Biochemist: The binder covers a stretch of strands, a neighbouring helix and nearby loops on small ribosomal subunit protein uS10 from Anaplasma phagocytophilum.

The target sequence: MVTQKIYIELKAFDHGLLDRSARNIVLVAKRSGAKVNGPIFFPRRTAKFIVNRSTHVDKKSREQFEIRTHKRLISLPKANSAILQALMSLQLPAGVDVKVKVVGG

The starting antibody Fv, numbered sequentially along each chain: VH: QVQLVQSGAEVKKPGASVKVSCKASGYTFTDSDINWVRQAPGQGLEWMGWIDPDNGLTDYAQKVQGRVTMTADTSTSTAYMDLRSLRSDDTAVYYCARSLARNRFTLIDVWGQGTTVTVSS VL: DIVMTQTPLSLSVTPGQPASISCKSSQSLQVSEDMNLLYWYLQKPGQPPQLLIYEASNRFSGVPDRFSGSGSGTDFTLKISRVEAEDVGIYYCMQNFQSPPTFGQGTKVEIK

A model of the two together, with the target as the first chain:
């Protein structure tokens, strides 16, 4: 059976939803007999917005807003096609984005 | 709209190094991997590797492992491919190409214009 | 590495006639019943490759409906229902099921 390393990247604004989704993926992978590394916490991505309240630029009147994106990485060092099929069929809640990347060795 | 613009053609001698740049615009640079794919004259396409600009993770093709370094500068939205110890069979057009996430997997959707690297004595 | 084999390697087509290109992989590219990680690209003369078909059968944005992809597992086909002058170039299949991603040898399509 052909195996390869894969990364599973999860992103969400809601860290609780993200962590529950990450645990679910780890569980599915372990039931399939895969070794699981992670989840690994990546630094948060913070988007800052500057809003000017008038047509006249006034540095003191600027407001700054912050949106944070939480990110997790799960590594499967020896994934096979059965795990890929399980990941395709896995239902995740709205607001969680999943990206699967295949990696050499 | 989405655009990848590469540095100009290079002529090098065997044993030298080349660094090709790839400037991205029209999308959030850290959202997508940048792939490097080369094409020798009259030949097909050969994948060399990718870099994830968000975290610096890379994957290199075994044929170039140890001779290639892929980097990304998020402040300038520019990816770089540095190929060392050049040989005549490294003569090729080098493309950078963006990955797009679709249905949980990635595909390569946008390609740069290509950079011709010629290695000759 | 997964070997991708295209046939034919060269194809001369009368304008308006159909064309068909076969791509075979050395291993299955299927991740689910309806999903195969197989991609088709066109490289027009002097241009970088452009994506035509993703996941075996889905046309990418802006690709004319005369292009269609089919197949599953190890056997895949790209069809052009009516070849036009702008379709000239080299067609590549590619797999992204296993690292490294690999391409077929290419099929050169010319107008007769």
């Amino acid at each position: 059976m052909v195996t390869q390393k894969i990364y599973i990247e999860l992103k969400a604004f809601d860290h609780g939803l993200l962590d529950r989704s990450a645990r679910n993926i780890v569980l599915v992978a372990k039931r399939s007999g895969a070794k699981v590394n992670g989840p690994i916490f990546f630094p948060r991505r913070t988007a800052k917005f500057i809003v000017n309240r008038s047509t006249h630029v006034d540095k003191k009147s600027r407001e700054q807003f912050e949106i944070r994106t939480h990110k997790r990485l799960i590594s499967l060092p020896k994934a096979n096609s059965a795990i890929l099929q399980a990941l395709m069929s896995l239902q995740l809640p709205a607001g969680v984005d999943v990206k699967v990347k295949v990696v050499g060795g | 709209q989405v655009q990848l613009v590469q540095s100009g053609a290079e002529v090098k001698k065997p044993g030298a190094s080349v660094k090709v740049s790839c400037k991205a615009s029209g999308y959030t640079f850290t959202d997508s991997d940048i792939n490097w794919v080369r094409q020798a004259p009259g030949q097909g396409l050969e994948w060399m590797g990718w870099i994830d600009p968000d975290n610096g993770l890379t994957d290199y093709a075994q044929k170039v492992q140890g001779r290639v370094t892929m980097t990304a500068d998020t402040s300038t939205s520019t990816a770089y491919m540095d190929l060392r110890s050049l040989r005549s069979d490294d003569t090729a057009v080098y493309y950078c190409a963006r990955s797009l996430a679709r249905n949980r997997f990635t595909l390569i959707d946008v390609w740069g214009q290509g950079t011709t690297v010629t290695v000759s004595s | 590495d997964i070997v991708m084999t295209q046939t034919p390697l060269s194809l001369s087509v009368t304008p308006g006639q159909p064309a068909s290109i076969s791509c075979k992989s050395s291993q299955s590219l299927q991740v689910s019943e309806d999903m195969n990680l197989l991609y088709w690209y066109l490289q027009k003369p002097g241009q970088p490759p452009q994506l035509l078909i993703y996941e075996a059968s889905n046309r990418f944005s802006g690709v004319p409906d005369r292009f269609s992809g089919s197949g599953s597992g190890t056997d895949f086909t790209l069809k052009i229902s009516r070849v036009e002058a702008e379709d000239v170039g080299i067609y590549y299949c590619m797999q992204n099921f296993q690292s490294p991603p690999t391409f077929g040898q290419g099929t050169k399509v010319e107008i007769k």

Structural biologist: The structures and binding effects are all model predictions, so experiments might show something different. Each step starts from the best design so far, and only improvements carry forward.

Biochemist: What happens with heavy-chain N55S and light-chain L37A?

Structural biologist: Predicted affinity falls. In CDR-H2, serine still rests against target F42, and light-chain 37 has no stable target contact either way. Packing on target Y7 and L84 thins elsewhere, so the leucine may support the site indirectly.

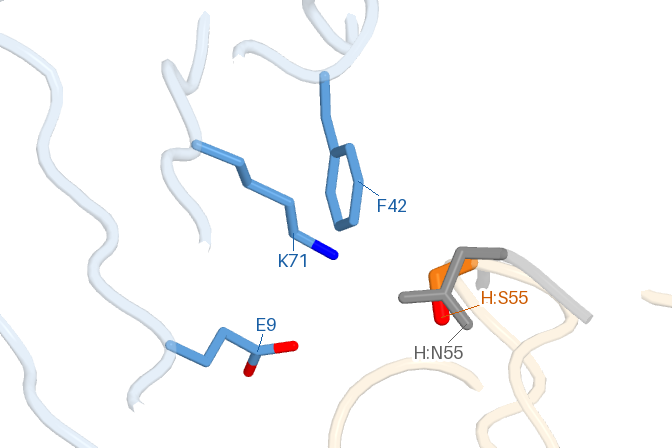
Heavy-chain N55S near target E9, F42 and K71, with the old side chain gray, the new orange and target residues blue. Each close-up shows one of several predicted models, with close polar atoms joined by dashes; the text goes by what most predictions agree on, which may be fewer bonds.

Biochemist: And heavy-chain D52S with F105I?

Structural biologist: The pair is predicted to be neutral. Serine gives up a salt bridge to target K101 but removes a like charge beside E9, perhaps an even trade. In CDR-H3, isoleucine keeps target M88 and V100 while losing L84.

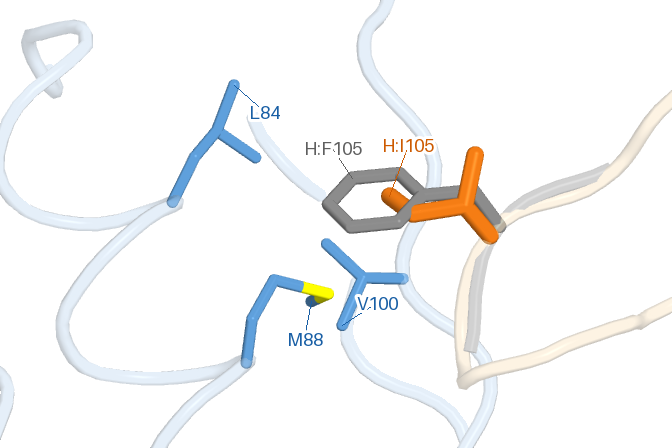
Heavy-chain F105I beside target L84, M88 and V100.

Biochemist: What about heavy-chain A101T and T106N with light-chain F97I?

Structural biologist: Predicted affinity falls sharply. The original heavy-chain residues lie against target K99, and the phenylalanine meets Q4 and L84. The variant cannot be placed reliably, leaving the cause unclear.

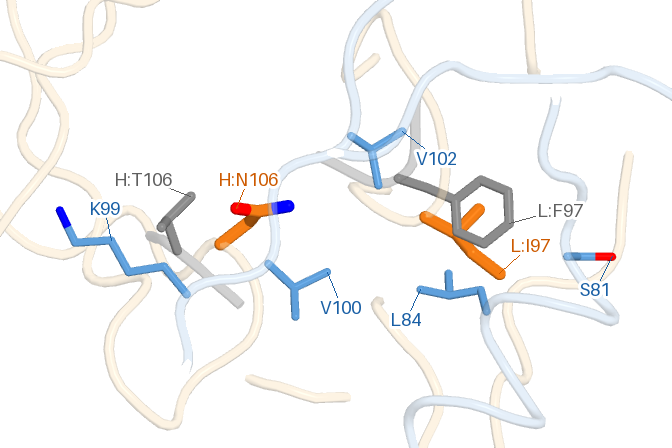
Light-chain F97I and heavy-chain T106N near target L84, K99 and V100.

Biochemist: Light-chain M35N, F97T and S99M?

Structural biologist: That design is far less likely to bind, by the model. Light-chain S99, in CDR-L3, normally fits against target V102 and V103 and hydrogen-bonds to Q4 and G104. Methionine may crowd that spot, though the new geometry is uncertain and the other swaps could contribute.

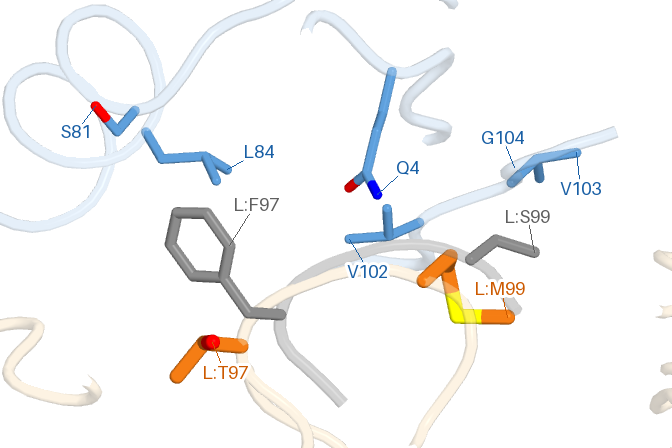
Light-chain S99M and F97T near target Q4, L84 and V103.

Biochemist: What does heavy-chain D31M with light-chain Q30E do?

Structural biologist: Predicted affinity holds steady. In CDR-H1, a salt bridge to target K11 becomes packing against the same lysine, which may compensate. Light-chain 30 loses only a glancing contact with target Q85.

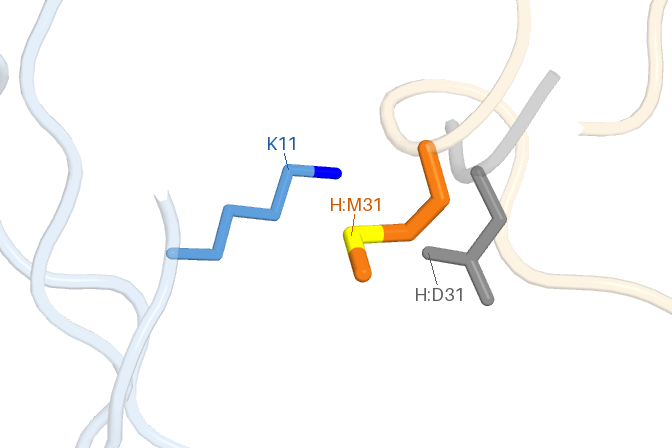
Heavy-chain D31M beside target K11.

Biochemist: Suppose light-chain S99M comes with heavy-chain D52Q.

Structural biologist: The predicted effect is strongly negative, with no dependable complex. Suspicion of the methionine grows, but glutamine also removes a charge that pairs with target K101.

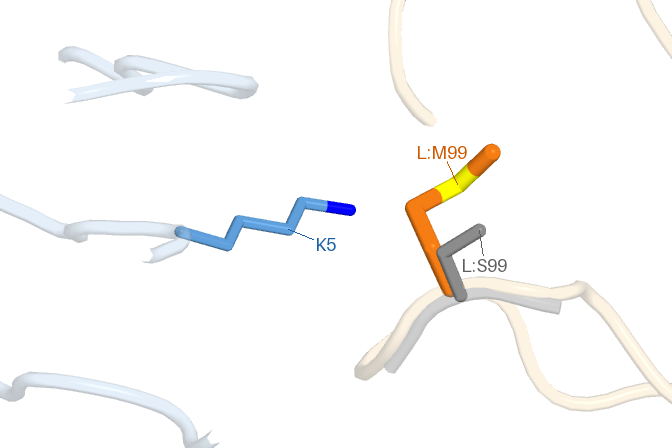
Light-chain S99M near target K5, with the old binder laid onto the new pose.

Biochemist: How do light-chain M35R, N96S and F97I fare?

Structural biologist: Predicted affinity rises, making this the best design so far. Arginine lies against target M88 as methionine does, serine still grazes V102, and isoleucine keeps the backbone hydrogen bond to Q4 while losing L84. Heavy-chain R104 gains packing on target M88, but no single swap can take credit.

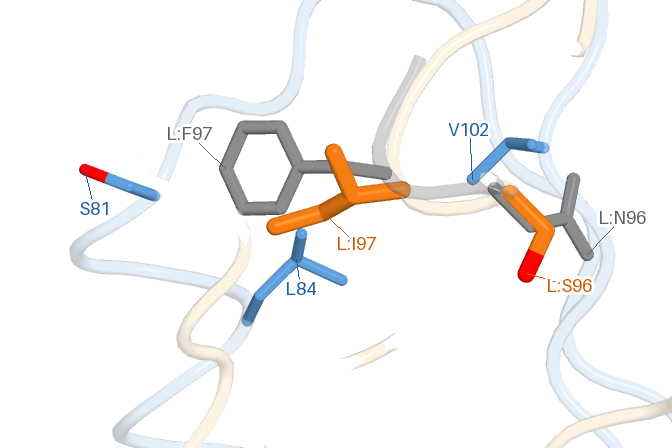
Light-chain F97I and N96S near target S81, L84 and V102.

Biochemist: From there, heavy-chain N55S and light-chain I97V?

Structural biologist: This step is predicted to be neutral. Serine retains target F42, while valine loses the backbone bond to Q4. A new salt bridge from heavy-chain D52 to target K71 may offset that.

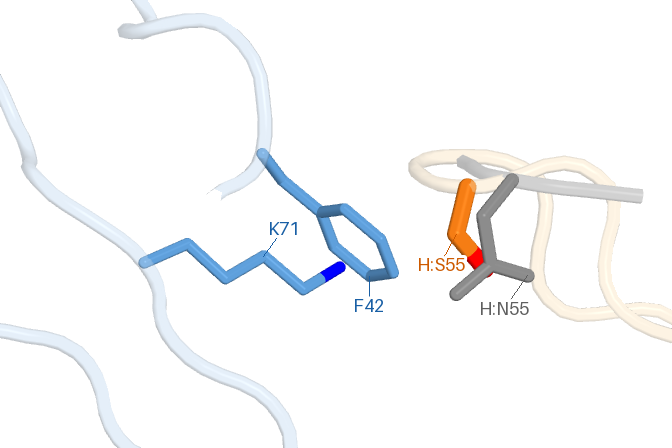
Heavy-chain N55S beside target F42 and K71.

Biochemist: Heavy-chain L57I with light-chain S32M and S99H?

Structural biologist: They are predicted to diminish binding greatly. The leucine normally meets target Y7, and light-chain S32 skims target M88. No trustworthy arrangement emerges, but bulk at light-chain 99 is again a plausible cause.

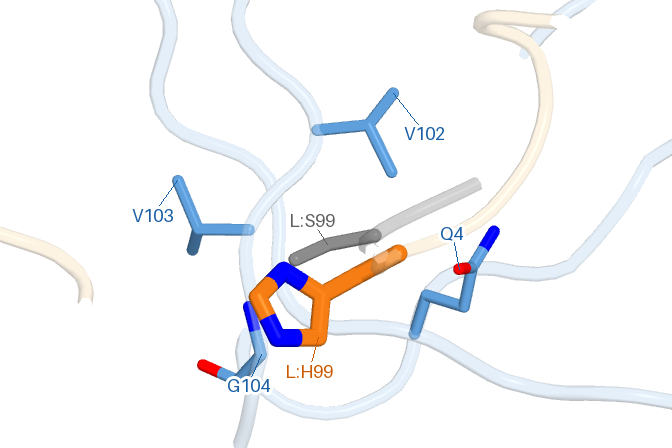
Light-chain S99H among target Q4, V102, V103 and G104.

Biochemist: What of light-chain Q27W, V31H and S32Y?

Structural biologist: Predicted affinity falls steeply. The original CDR-L1 residues only brush target V2, Q85 and M88. Bulky rings may not fit there, though the model offers no reliable structure to check.

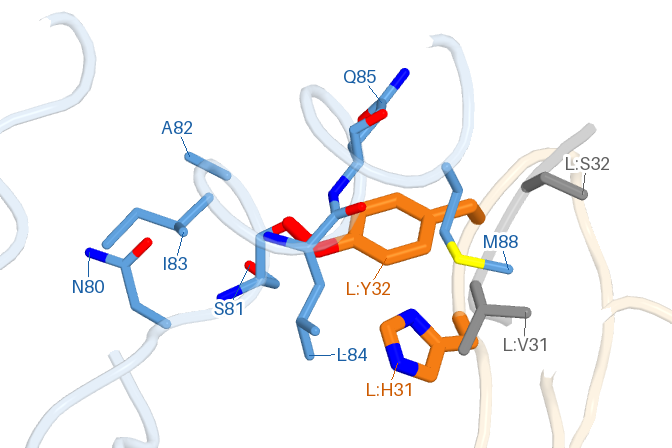
Light-chain S32Y and V31H near target L84, Q85 and M88.

Biochemist: Heavy-chain A101V and T106P?

Structural biologist: These are predicted to boost binding, and both carry forward. Valine stays against target K99, while proline trades that contact for a light touch on V100. The contacts don't explain the gain; proline might stiffen CDR-H3 usefully.

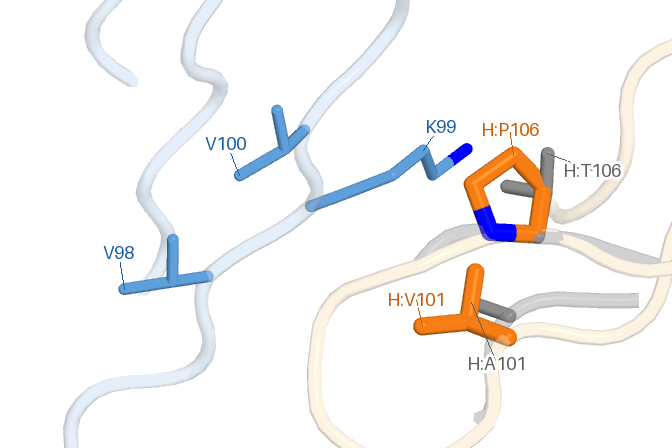
Heavy-chain A101V and T106P beside target V98, K99 and V100.

Biochemist: And heavy-chain D54E, N55S and P106Q?

Structural biologist: The predicted effect is severely negative, and the binder's placement becomes uncertain. Heavy-chain D54 bridges to target R45 and K71, so a longer acid might fit poorly. Losing the proline could also matter.

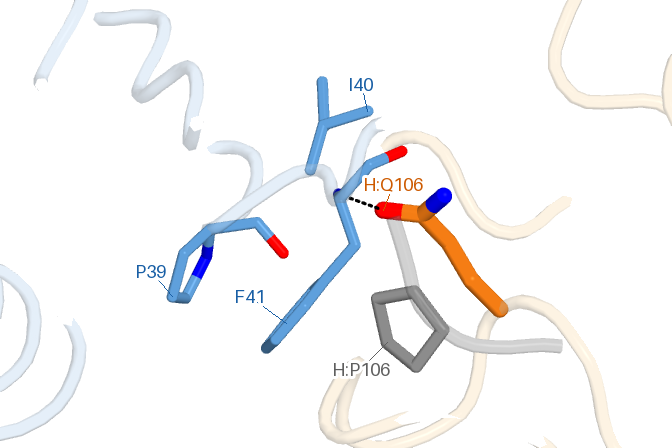
Heavy-chain P106Q near target P39, I40 and F41, with the old binder laid onto the new pose.

Biochemist: Heavy-chain D59H with light-chain I97T?

Structural biologist: That pair is predicted to be deleterious. Histidine hydrogen-bonds to the target backbone at V103 instead of G104, and light-chain S99 also loses its G104 bond. Threonine gives up only a faint touch on target Q4, so releasing G104 may be the cost.

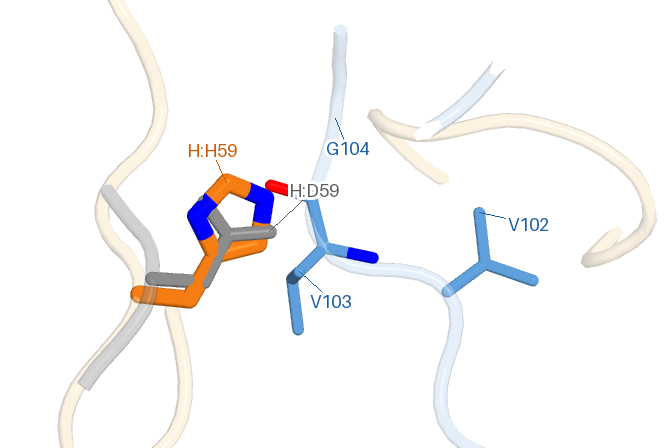
Heavy-chain D59H beside target V102, V103 and G104.

Biochemist: Light-chain E33I alone?

Structural biologist: Predicted affinity is essentially unchanged. Neither residue at this CDR-L1 position consistently reaches the target, which probably explains it.

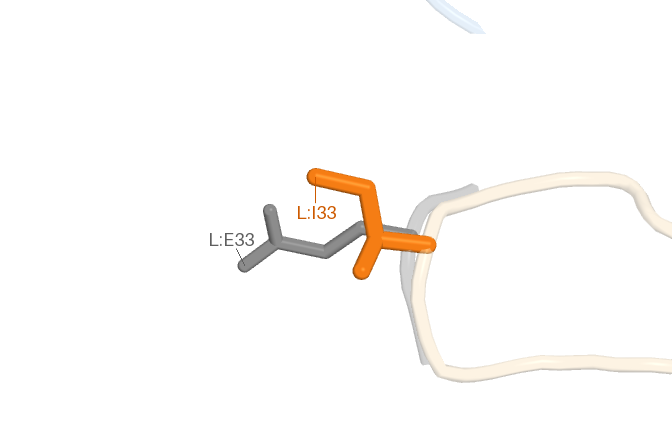
Light-chain E33I, with no target residue close enough to draw.

Biochemist: And light-chain V31H with S99W?

Structural biologist: By the model, that design is much less likely to bind. Both swaps enlarge small residues, one beside the target helix and one against target V102 and V103. Crowding is plausible, but no credible complex confirms it.

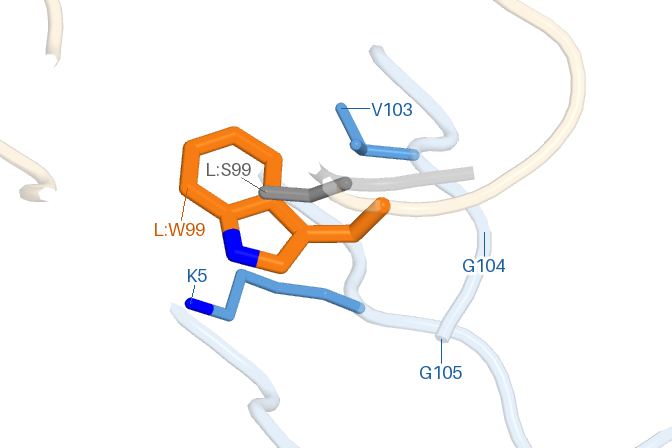
Light-chain S99W near target K5, V103 and G104, with the old binder laid onto the new pose.

Biochemist: What about heavy-chain D31E, V101W and R104M?

Structural biologist: Together they are predicted to be neutral. Glutamate gains a backbone hydrogen bond to target K99, and tryptophan spreads across K99, V100 and K101. Methionine keeps the backbone pairing with target V100 but loses arginine's hydrogen bonds to the L87 and L90 backbone. Gains and losses may cancel.

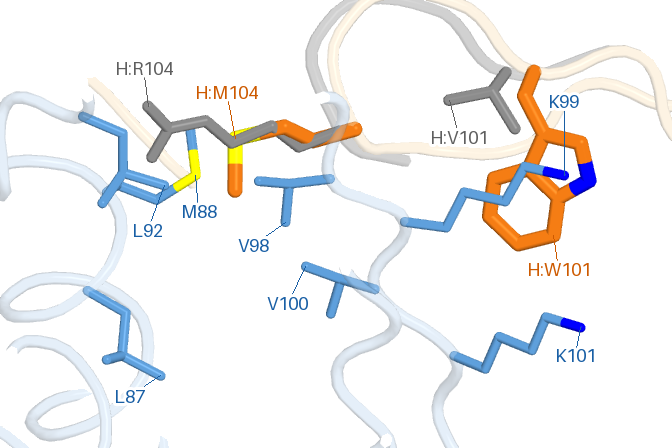
Heavy-chain R104M and V101W near target L87, M88, K99 and V100.

Biochemist: Heavy-chain P106Q with light-chain R35Y and Q98P?

Structural biologist: Predicted affinity falls a long way. The old residues only graze target V100, M88, V2, Q4 and V102, and the new interface is unresolved, so contacts don't explain it. Removing one proline and adding another might reshape the loops.

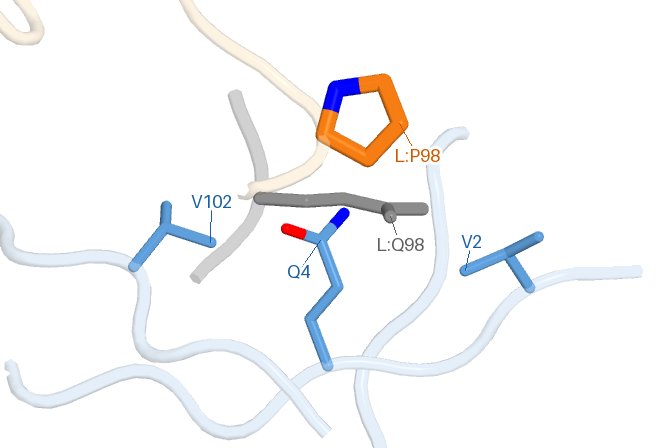
Light-chain Q98P near target V2, Q4 and V102.

Biochemist: Heavy-chain F105I by itself?

Structural biologist: The swap is predicted to be beneficial and is kept. Isoleucine holds target M88 but lets go of V100. Heavy-chain P106 now settles against target K99, and light-chain V31 against target L84 and M88, so the smaller side chain may let its neighbours approach. The earlier neutral step includes heavy-chain D52S and has a different background.

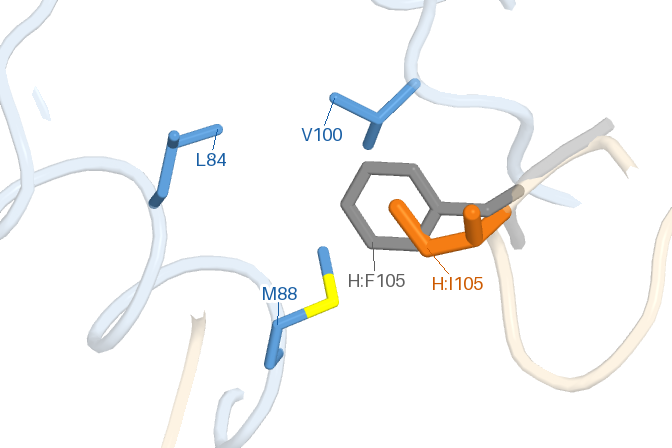
Heavy-chain F105I beside target L84, M88 and V100.

Biochemist: Heavy-chain L57I with light-chain I97F?

Structural biologist: The predicted effect is negligible, so neither stays. Isoleucine covers target Y7 as leucine does, and phenylalanine restores a backbone hydrogen bond to Q4 without evident benefit.

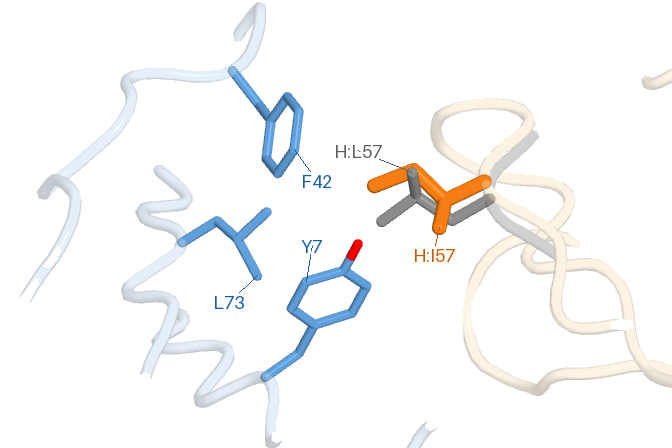
Heavy-chain L57I near target Y7, F42 and L73.

Biochemist: Which design comes out best?

Structural biologist: It carries heavy-chain A101V, F105I and T106P with light-chain M35R, N96S and F97I, and is predicted to bind far better than the start.

Its sequence: VH: QVQLVQSGAEVKKPGASVKVSCKASGYTFTDSDINWVRQAPGQGLEWMGWIDPDNGLTDYAQKVQGRVTMTADTSTSTAYMDLRSLRSDDTAVYYCARSLVRNRIPLIDVWGQGTTVTVSS VL: DIVMTQTPLSLSVTPGQPASISCKSSQSLQVSEDRNLLYWYLQKPGQPPQLLIYEASNRFSGVPDRFSGSGSGTDFTLKISRVEAEDVGIYYCMQSIQSPPTFGQGTKVEIK

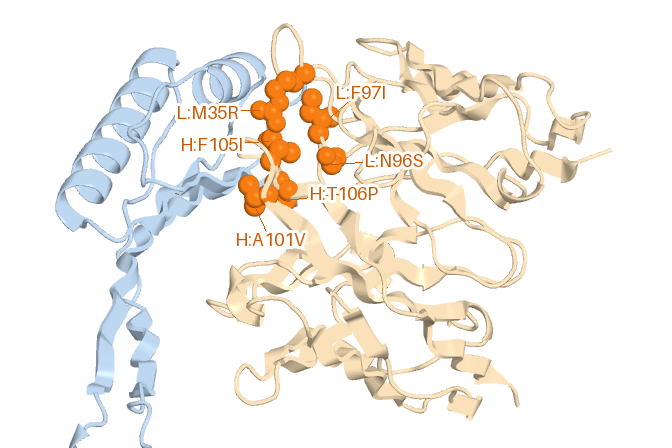
The final complex, with the target pale blue, the binder pale orange and changed side chains as orange spheres.

Biochemist: So what does this target want?

Structural biologist: The predictions favor aspartates at heavy-chain 31, 33, 52 and 54, facing target K11, K99, K101, R45 and K71, although 31 and 52 tolerate some replacements. Heavy-chain W50 and an aliphatic residue at 57 cover target Y7, while heavy-chain D59 holds the target's G104 backbone.

In CDR-H3, they favor heavy-chain R104 bonding to the target backbone, with compact nonpolar residues nearby: valine at 101 and proline at 106 against target K99, and isoleucine at 105 against target M88.

They also favor keeping light-chain S99, V31 and S32 small. Every step enlarging one of them sharply lowers predicted affinity, as does every step replacing heavy-chain P106. Those swaps never come alone, but they are the clearest ones to avoid.